# Antibody swaps against a Bacillaceae helix-turn-helix protein

The target is a helix-turn-helix domain-containing protein from Bacillaceae.

Target sequence: MTKFVFANVDELREFMDKEVITTSEAIEIIGCSRQNLKQLVDHKTLNPIKSTNRDRLFLRKDIEGYKKKR

Starting antibody Fv, numbered sequentially along each chain: VH: EVQLVESGGGLVQPGGSLRLSCAASGLTVSDYSMRWVRQAPGKGLEWVSLINAVGEIFYADSVKGRFIISRHNSKNILYLQMNSLRAEDTAVYFCARAGKYLALSVWGQGTAVTVSA VL: DIQLTQSPSFLSASVGDRVTITCRASQGIEKDLAWYQQKPGRAPKLLIYAASKLQSGVPSRFSGSGSGTVFTLTISSLQPEDFATYYCQQSYSDYTTFGQGTKLEIK

Modelled complex:
């Protein structure tokens, strides 16, 4: 179980800026289509940390880890 | 400066084979989604194949089973092995790199392939 | 496959005109649409990505709009160097496709 602790809002803001990425950023890192990424999420191969009606947010380390396994 | 340079085009008879090369400088081929796109004389652009950063490969239906995309990571070269060539494969073949939103932001100048009896 | 249909296929216009080219997708592709310019004997050049974002180094007279299934490329004031063929391309699917092209001729 991964645990994140922030001393203040600035640390959270820095984490969001550096370690949380959008679907479009994930697509660029992997080089897969948006359609493919949706399938990876639907099959639980990748798990967003938050989904909205406009986007999904991922941990950068999860996306980079998926890229490395290949 | 980022650059892609294609080579290996030429004249070949139907049923023959050619291997196209795309030498990259200023970028590492294995880090990106790389594409082959062709253009027949007087015609539009047609996507042929891609290999993405995790090594997944896709082909247009018109070339599937006949063309093989690959890369040589230490030489930083993208390849397209074209087998069982047909007259309709006659085209200029471009190598391209996908960027943001997988738009093709870097292109080579192309290499011409003519398939004729 | 996702089909892209451009209209018009041919366009003739004068320097200074505002021109608009349309690309229609056979299914929704969100904003995964790019526009390219190609001059005779040359490789395509990326103009617009993500439907509306201007590529670095591209003149501001070029703009793009749309989402879902209908997209437009607009040149606000046509210049002599803008005669070319324009292509849209979707990257929503792994089986990426191009529109058939729009040839722009300058009167």
């Amino acid at each position: 179980m991964t645990k994140f602790v922030f001393a203040n809002v600035d640390e959270l803001r820095e984490f969001m800026d550096k370690e949380v990425i959008t679907t479009s950023e994930a697509i660029e890192i992997i080089g897969c289509s948006r359609q493919n990424l949706k399938q990876l999420v639907d099959h639980k191969t990748l798990n967003p940390i938050k989904s909205t009606n406009r986007d999904r947010l991922f941990l950068r380390k999860d996306i980079e880890g998926y890229k490395k396994k290949r | 400066e980022v650059q892609l340079v294609e080579s290996g085009g030429g004249l070949v008879q139907p049923g023959g084979s050619l291997r196209l090369s795309c030498a990259a400088s200023g970028l590492t081929v294995s880090d990106y989604s790389m594409r082959w796109v062709r253009q027949a004389p007087g015609k539009g652009l047609e996507w042929v194949s891609l290999i993405n950063a995790v090594g997944e490969i896709f082909y247009a239906d018109s070339v599937k089973g006949r063309f093989i995309i690959s890369r040589h990571n230490s030489k930083n070269i993208l390849y397209l092995q074209m087998n069982s060539l047909r007259a309709e494969d006659t085209a200029v073949y471009f190598c391209a790199r996908a960027g943001k939103y997988l738009a093709l932001s870097v292109w080579g100048q192309g290499t011409a392939v003519t398939v004729s009896a | 496959d996702i089909q892209l249909t451009q209209s018009p296929s041919f366009l003739s216009a004068s320097v200074g005109d505002r021109v608009t080219i349309t690309c229609r997708a056979s299914q929704g592709i969100e904003k995964d649409l790019a526009w390219y310019q190609q001059k005779p004997g040359r490789a395509p050049k990326l103009l617009i990505y993500a439907a509306s974002k201007l590529q670095s180094g591209v003149p501001s007279r070029f703009s793009g709009s749309g989402s879902g299934t209908v997209f437009t490329l607009t040149i606000s004031s046509l210049q002599p160097e803008d005669f070319a063929t324009y292509y849209c391309q979707q990257s929503y699917s792994d089986y990426t496709t191009f529109g058939q092209g729009t040839k722009l001729e300058i009167k």

All structures and effects described here come from computation, and none has been measured in the laboratory.

## Light CDR3 and the heavy loops

Problem: What does light Y92D, in CDR3, do to the starting design, which serves as the reference?

Solution: It ranks far lower and is dropped. Light Y92 lies against target R34 and Q35, makes a backbone hydrogen bond with Q35 and also bonds to K38. The variant has no reliable pose. Aspartate might seem suited to this basic helix, but it probably cannot replace the ring's broad packing surface.

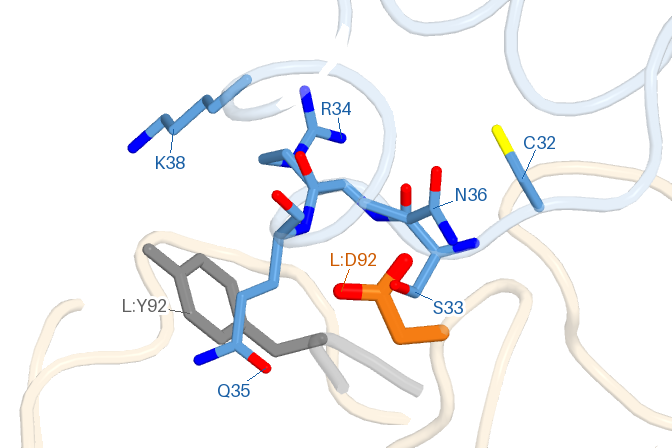
Light Y92D laid onto the reference pose near target R34, Q35 and K38, with the old side chain gray, the new one orange and the target blue. Dashes in these pictures mark polar contacts in a single prediction; the text goes by what most predictions agree on, which may be fewer bonds.

Problem: How does heavy S33K/G99V/L102F fare together with light E30Q?

Solution: The variant is a much poorer predicted binder, with no dependable pose. In the reference, heavy S33 rests on target G31, heavy L102 covers I27 and G31, and heavy G99 grazes E28. Light E30 forms salt bridges with target R34 and K38. Larger side chains may crowd the target while glutamine gives up the charge pairing, but these effects cannot be separated.

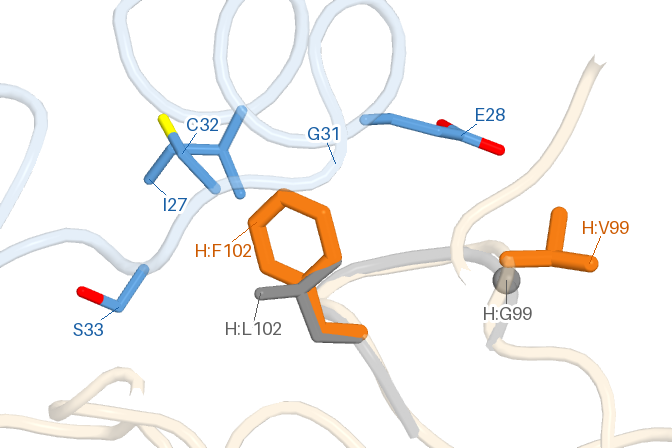
Heavy L102F and G99V laid onto the reference pose near target I27, E28 and G31.

Problem: What follows from heavy A53G, in CDR2?

Solution: This swap is predicted to destabilize the complex greatly. Heavy A53 makes a backbone-to-backbone hydrogen bond with target I30, and the variant cannot be placed with confidence. Glycine could make the same bond, so the contacts do not explain the loss, though a looser loop is possible.

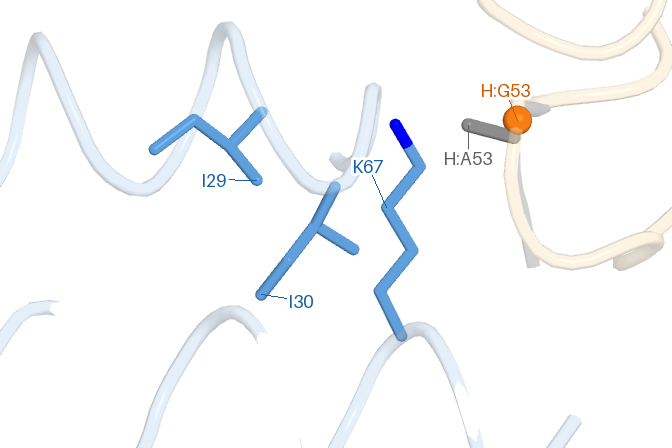
Heavy A53G laid onto the reference pose beside target I29, I30 and K67.

Problem: What happens with heavy D31Y/A53G/E56Q/K100R, which spans all three heavy CDRs?

Solution: The design ranks higher and becomes the reference. Heavy D31, E56 and K100 only brush the target. After the swaps, the backbone of heavy Y31 bonds to target K67, heavy Q56 bonds to N36, and heavy R100 packs against E28. Heavy G53 shifts its backbone bond from target I30 to G31. Meanwhile heavy S33 and N52 stop packing against target G31, and light D94 loses its bond to the target S33 backbone.

No single swap can take the credit. Since A53G alone ranks far lower, its effect appears to depend on the accompanying swaps.

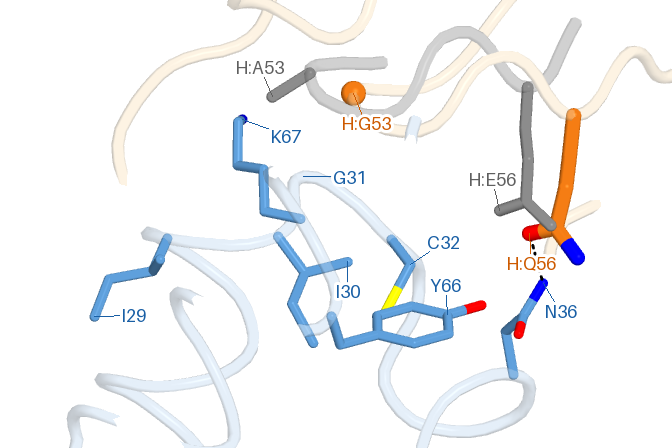
Heavy A53G and E56Q near target I30, G31 and N36.

## The CDR3 loops and their neighbors

Problem: How does the design respond to light Y92R?

Solution: It is predicted to bind far worse. The tyrosine's packing and backbone bond at target R34 and Q35 give way to an uncertain pose, and arginine would bring positive charge to an already basic helix. With both charges faring badly here, the loss of the aromatic ring is the likeliest shared cause.

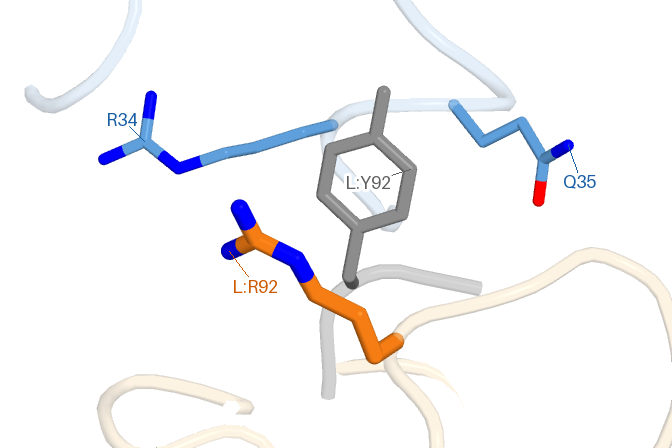
Light Y92R beside target R34 and Q35.

Problem: What is the effect of heavy Y101R, in CDR3?

Solution: The variant ranks much lower. Heavy Y101 leans on target S24, whereas the arginine version finds no convincing pose. Target E28 could offer a charge partner, but target R34 is also close, so a long, positive side chain may be hard to accommodate.

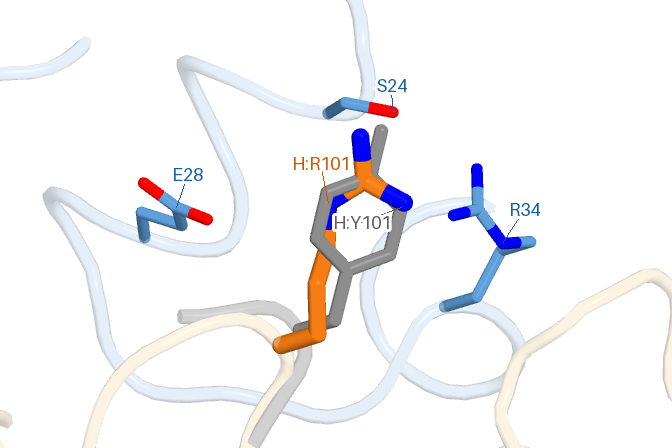
Heavy Y101R among target S24, E28 and R34.

Problem: Where does heavy G53D/F58I/L102I with light S93H leave the design?

Solution: It is a far poorer predicted binder, and its placement is unreliable. In the reference, heavy G53 bonds to the target G31 backbone, and heavy L102 lies across target I27, G31, C32 and S33. Heavy F58 just reaches target N36, as light S93 does S33 and Q35. A charge at the close backbone approach or a differently branched side chain over the turn could each be harmful, but this step isolates neither.

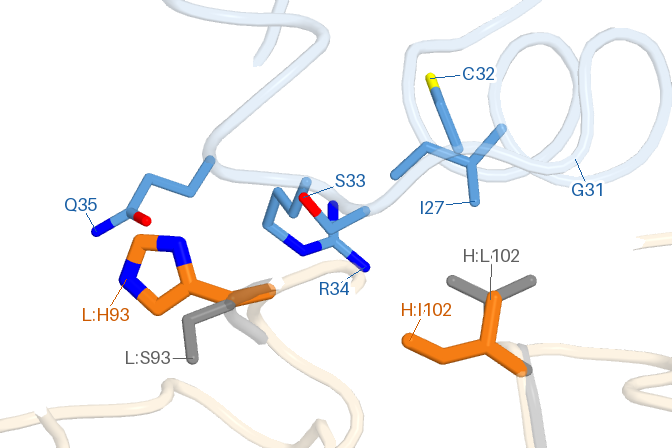
Heavy L102I and light S93H laid onto the reference pose near target I27 and G31 through Q35.

## Around the target's G31 turn

Problem: What does heavy S33N, in CDR1, do?

Solution: It is predicted to stabilize the complex and is carried into the reference. Serine hardly reaches target G31, while asparagine hydrogen-bonds to its backbone. Glycine leaves the main chain exposed, and the slightly longer amide seems to span the gap well. Elsewhere, heavy Y31 now packs against target K67, and the heavy G53 backbone bonds to that same lysine.

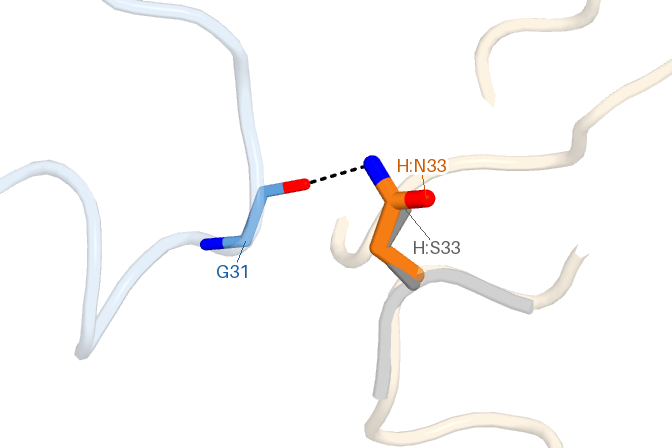
Heavy S33N next to target G31.

Problem: How does light Y95H, in CDR3, compare?

Solution: It ranks about level with the reference and is not kept. Neither tyrosine nor histidine makes lasting contact with the target, which probably explains the indifference.

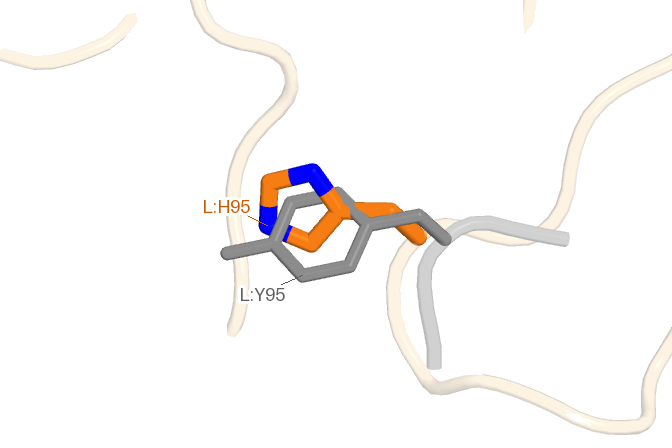
Light Y95H, with no target residue close enough to draw.

Problem: What comes of heavy Y101G?

Solution: The result is a better predicted binder and the new reference. The tyrosine's packing against target S24 goes, and the glycine backbone hydrogen-bonds to target E28. Heavy L102 also gives up its contact with target S33. Removing the side chain may let the loop bring its main chain toward the glutamate. That would fit the arginine result too, since arginine keeps the position bulky.

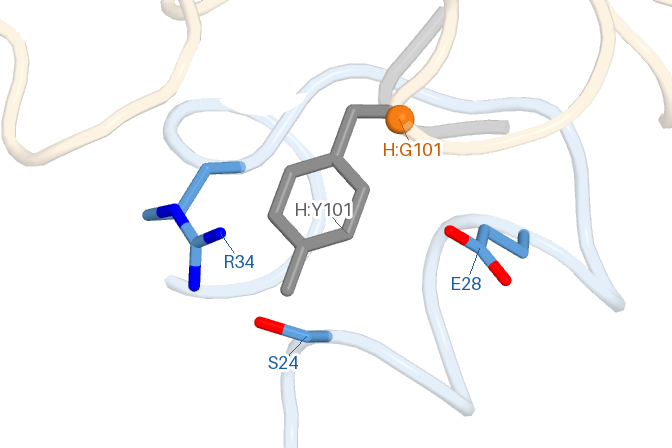
Heavy Y101G near target S24, E28 and R34.

## Heavy CDR2, CDR3 and the basic helix

Problem: What is the outcome of heavy N52Q/V54Y with light E30D/D32L?

Solution: Together they are predicted to destabilize the complex severely, leaving no trustworthy pose. Heavy V54 sits against target I30, Y66, K67 and R70, where tyrosine may be too large, and heavy N52 only skims G31, C32 and N36. Light E30 pairs with target R34 and K38, and light D32 with R34. Shortening one acid and making the other hydrophobic could weaken this pairing, though the blame cannot be assigned.

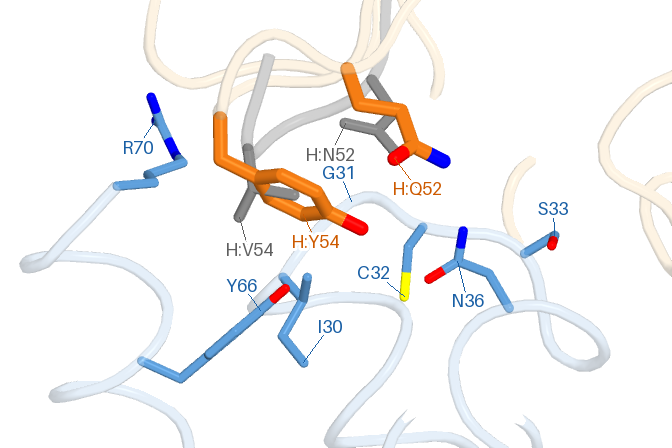
Heavy V54Y and N52Q laid onto the reference pose near target I30, G31, N36, Y66 and R70.

Problem: How does heavy F58R/R100K with light E30T/Y92D perform?

Solution: It ranks far below the reference and has no credible pose. Heavy F58 and R100 make only glancing contact, with target N36 and E28 respectively. The light swaps remove the E30 salt bridges and the Y92 ring from target R34, Q35 and K38. Y92D is very costly alone in the starting design, so it may be enough to account for this result.

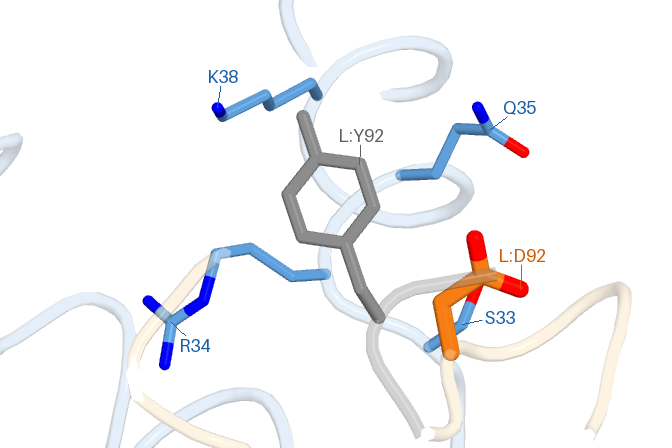
Light Y92D laid onto the reference pose beside target R34, Q35 and K38.

Problem: What does the design make of heavy L102P?

Solution: It is predicted to bind much worse. Leucine covers target G31 and C32, and the proline variant settles into no clear pose. Proline has less reach and constrains the backbone, which may also disturb the bond from neighboring heavy G101 to target E28.

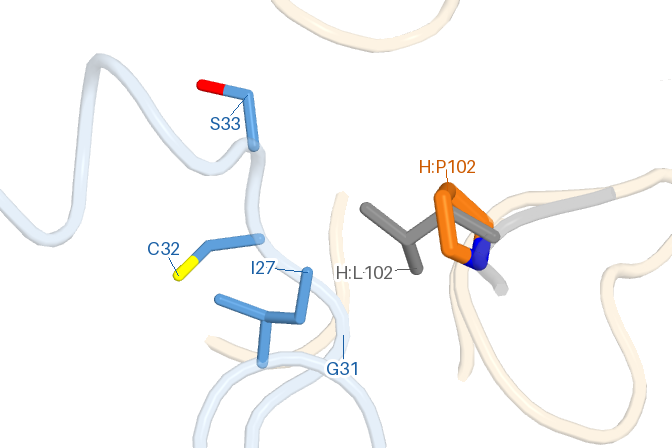
Heavy L102P near target I27, G31, C32 and S33.

## Facing the target's C-terminal end

Problem: What changes with heavy Y31R, in CDR1?

Solution: Predicted binding is essentially unchanged, and tyrosine stays. Arginine keeps both the backbone bond to target K67 and the packing against it, and adds bonds to the backbones of target K67 and R70. However, heavy G53 loses its bond to target K67. The gains and the loss may cancel.

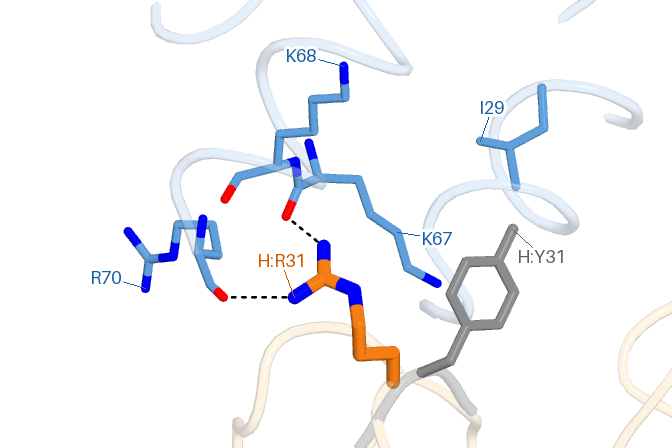
Heavy Y31R near target K67, K68 and R70.

Problem: How does heavy V54P, in CDR2, turn out?

Solution: It ranks lower, so valine remains. Proline still touches target I30, Y66 and R70 but no longer packs against K67, and heavy G53 loses its backbone bond to that lysine. The ring apparently preserves much of the nonpolar fit while loosening the loop's hold on target K67.

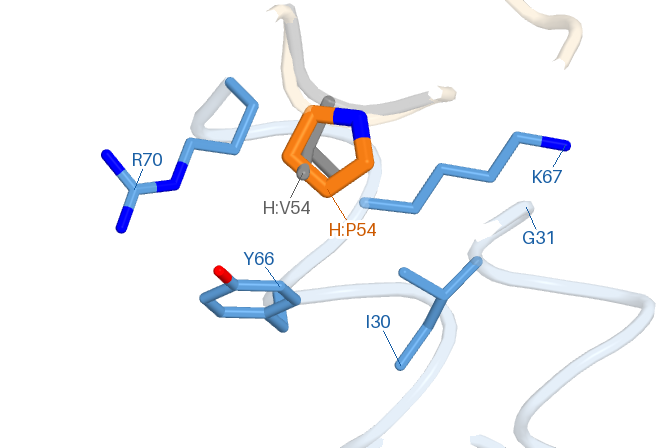
Heavy V54P among target I30, Y66, K67 and R70.

## Light CDR3 beside target S33

Problem: What results from light S93M?

Solution: The variant is a much poorer predicted binder. Serine only grazes target S33 and Q35. Methionine packs against Q35, but across the interface heavy V54 loses contact with target Y66. The larger side chain may shift the whole antibody, although these contacts do not fully explain so large a drop.

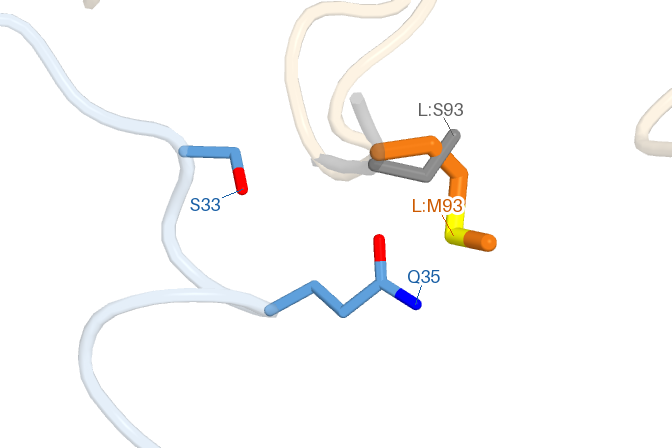
Light S93M beside target S33 and Q35.

Problem: What is the effect of light D94T?

Solution: It is predicted to destabilize the complex sharply. Light D94 hydrogen-bonds to target S33, and with threonine the pose becomes doubtful. Threonine can also form hydrogen bonds, but probably lacks the reach and charge that suit a carboxylate to this serine at the start of a helix.

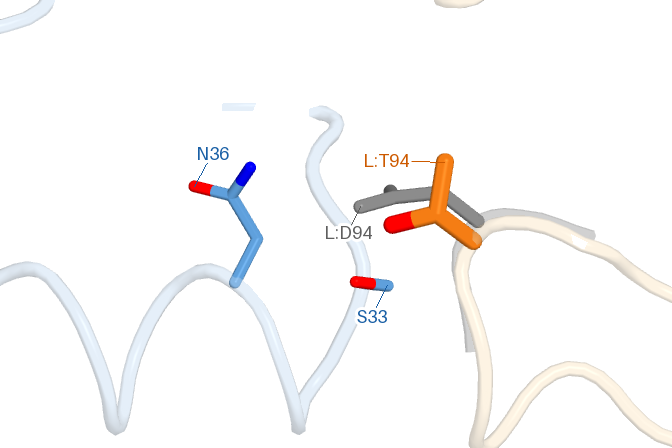
Light D94T laid onto the reference pose near target S33 and N36.

## The whole interface

The best design carries heavy D31Y/S33N/A53G/E56Q/K100R/Y101G with an unchanged light chain. It ranks far higher than the start, and its interface is predicted with confidence.

Its sequence: VH: EVQLVESGGGLVQPGGSLRLSCAASGLTVSYYNMRWVRQAPGKGLEWVSLINGVGQIFYADSVKGRFIISRHNSKNILYLQMNSLRAEDTAVYFCARAGRGLALSVWGQGTAVTVSA VL: DIQLTQSPSFLSASVGDRVTITCRASQGIEKDLAWYQQKPGRAPKLLIYAASKLQSGVPSRFSGSGSGTVFTLTISSLQPEDFATYYCQQSYSDYTTFGQGTKLEIK

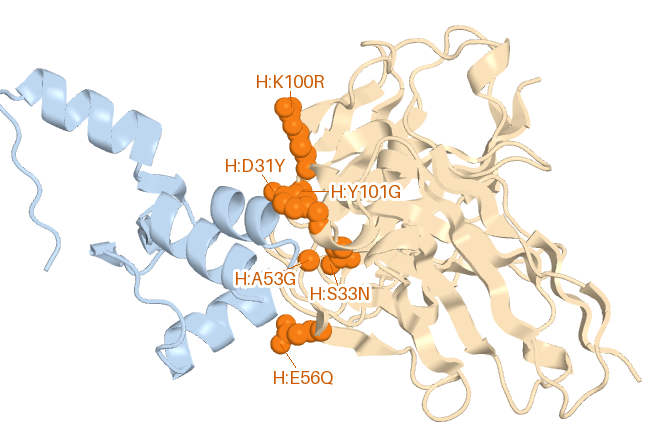
The whole final complex, with the target pale blue, the antibody pale orange and the side chains that differ from the start as orange spheres.

Around the target's G31 turn, the predictions favor a close fit to the main chain. Heavy N33 and G53 bond to the target G31 backbone, leucine at heavy 102 covers G31 and C32, and glycine at heavy 101 offers its backbone to target E28. Heavy G53 is favored only alongside its companion swaps, which include Q56, the partner of target N36.

Toward the target's C-terminal end, they favor a compact hydrophobic side chain, heavy V54, against I30, Y66, K67 and R70. The backbones of heavy S30, Y31 and G53 add bonds to that lysine and arginine, and heavy 31 accepts either tyrosine or arginine.

On the basic helix, they favor tyrosine at light 92 against target R34 and Q35, with a small serine at light 93 and aspartate at light 94 for target S33. Acids at light 30 and 32 suit target R34 and K38, though they are only ever swapped in combinations.

The swaps to avoid, by these predictions, are a charged residue at light 92, methionine at light 93, threonine at light 94, arginine at heavy 101, and proline at heavy 54 or 102.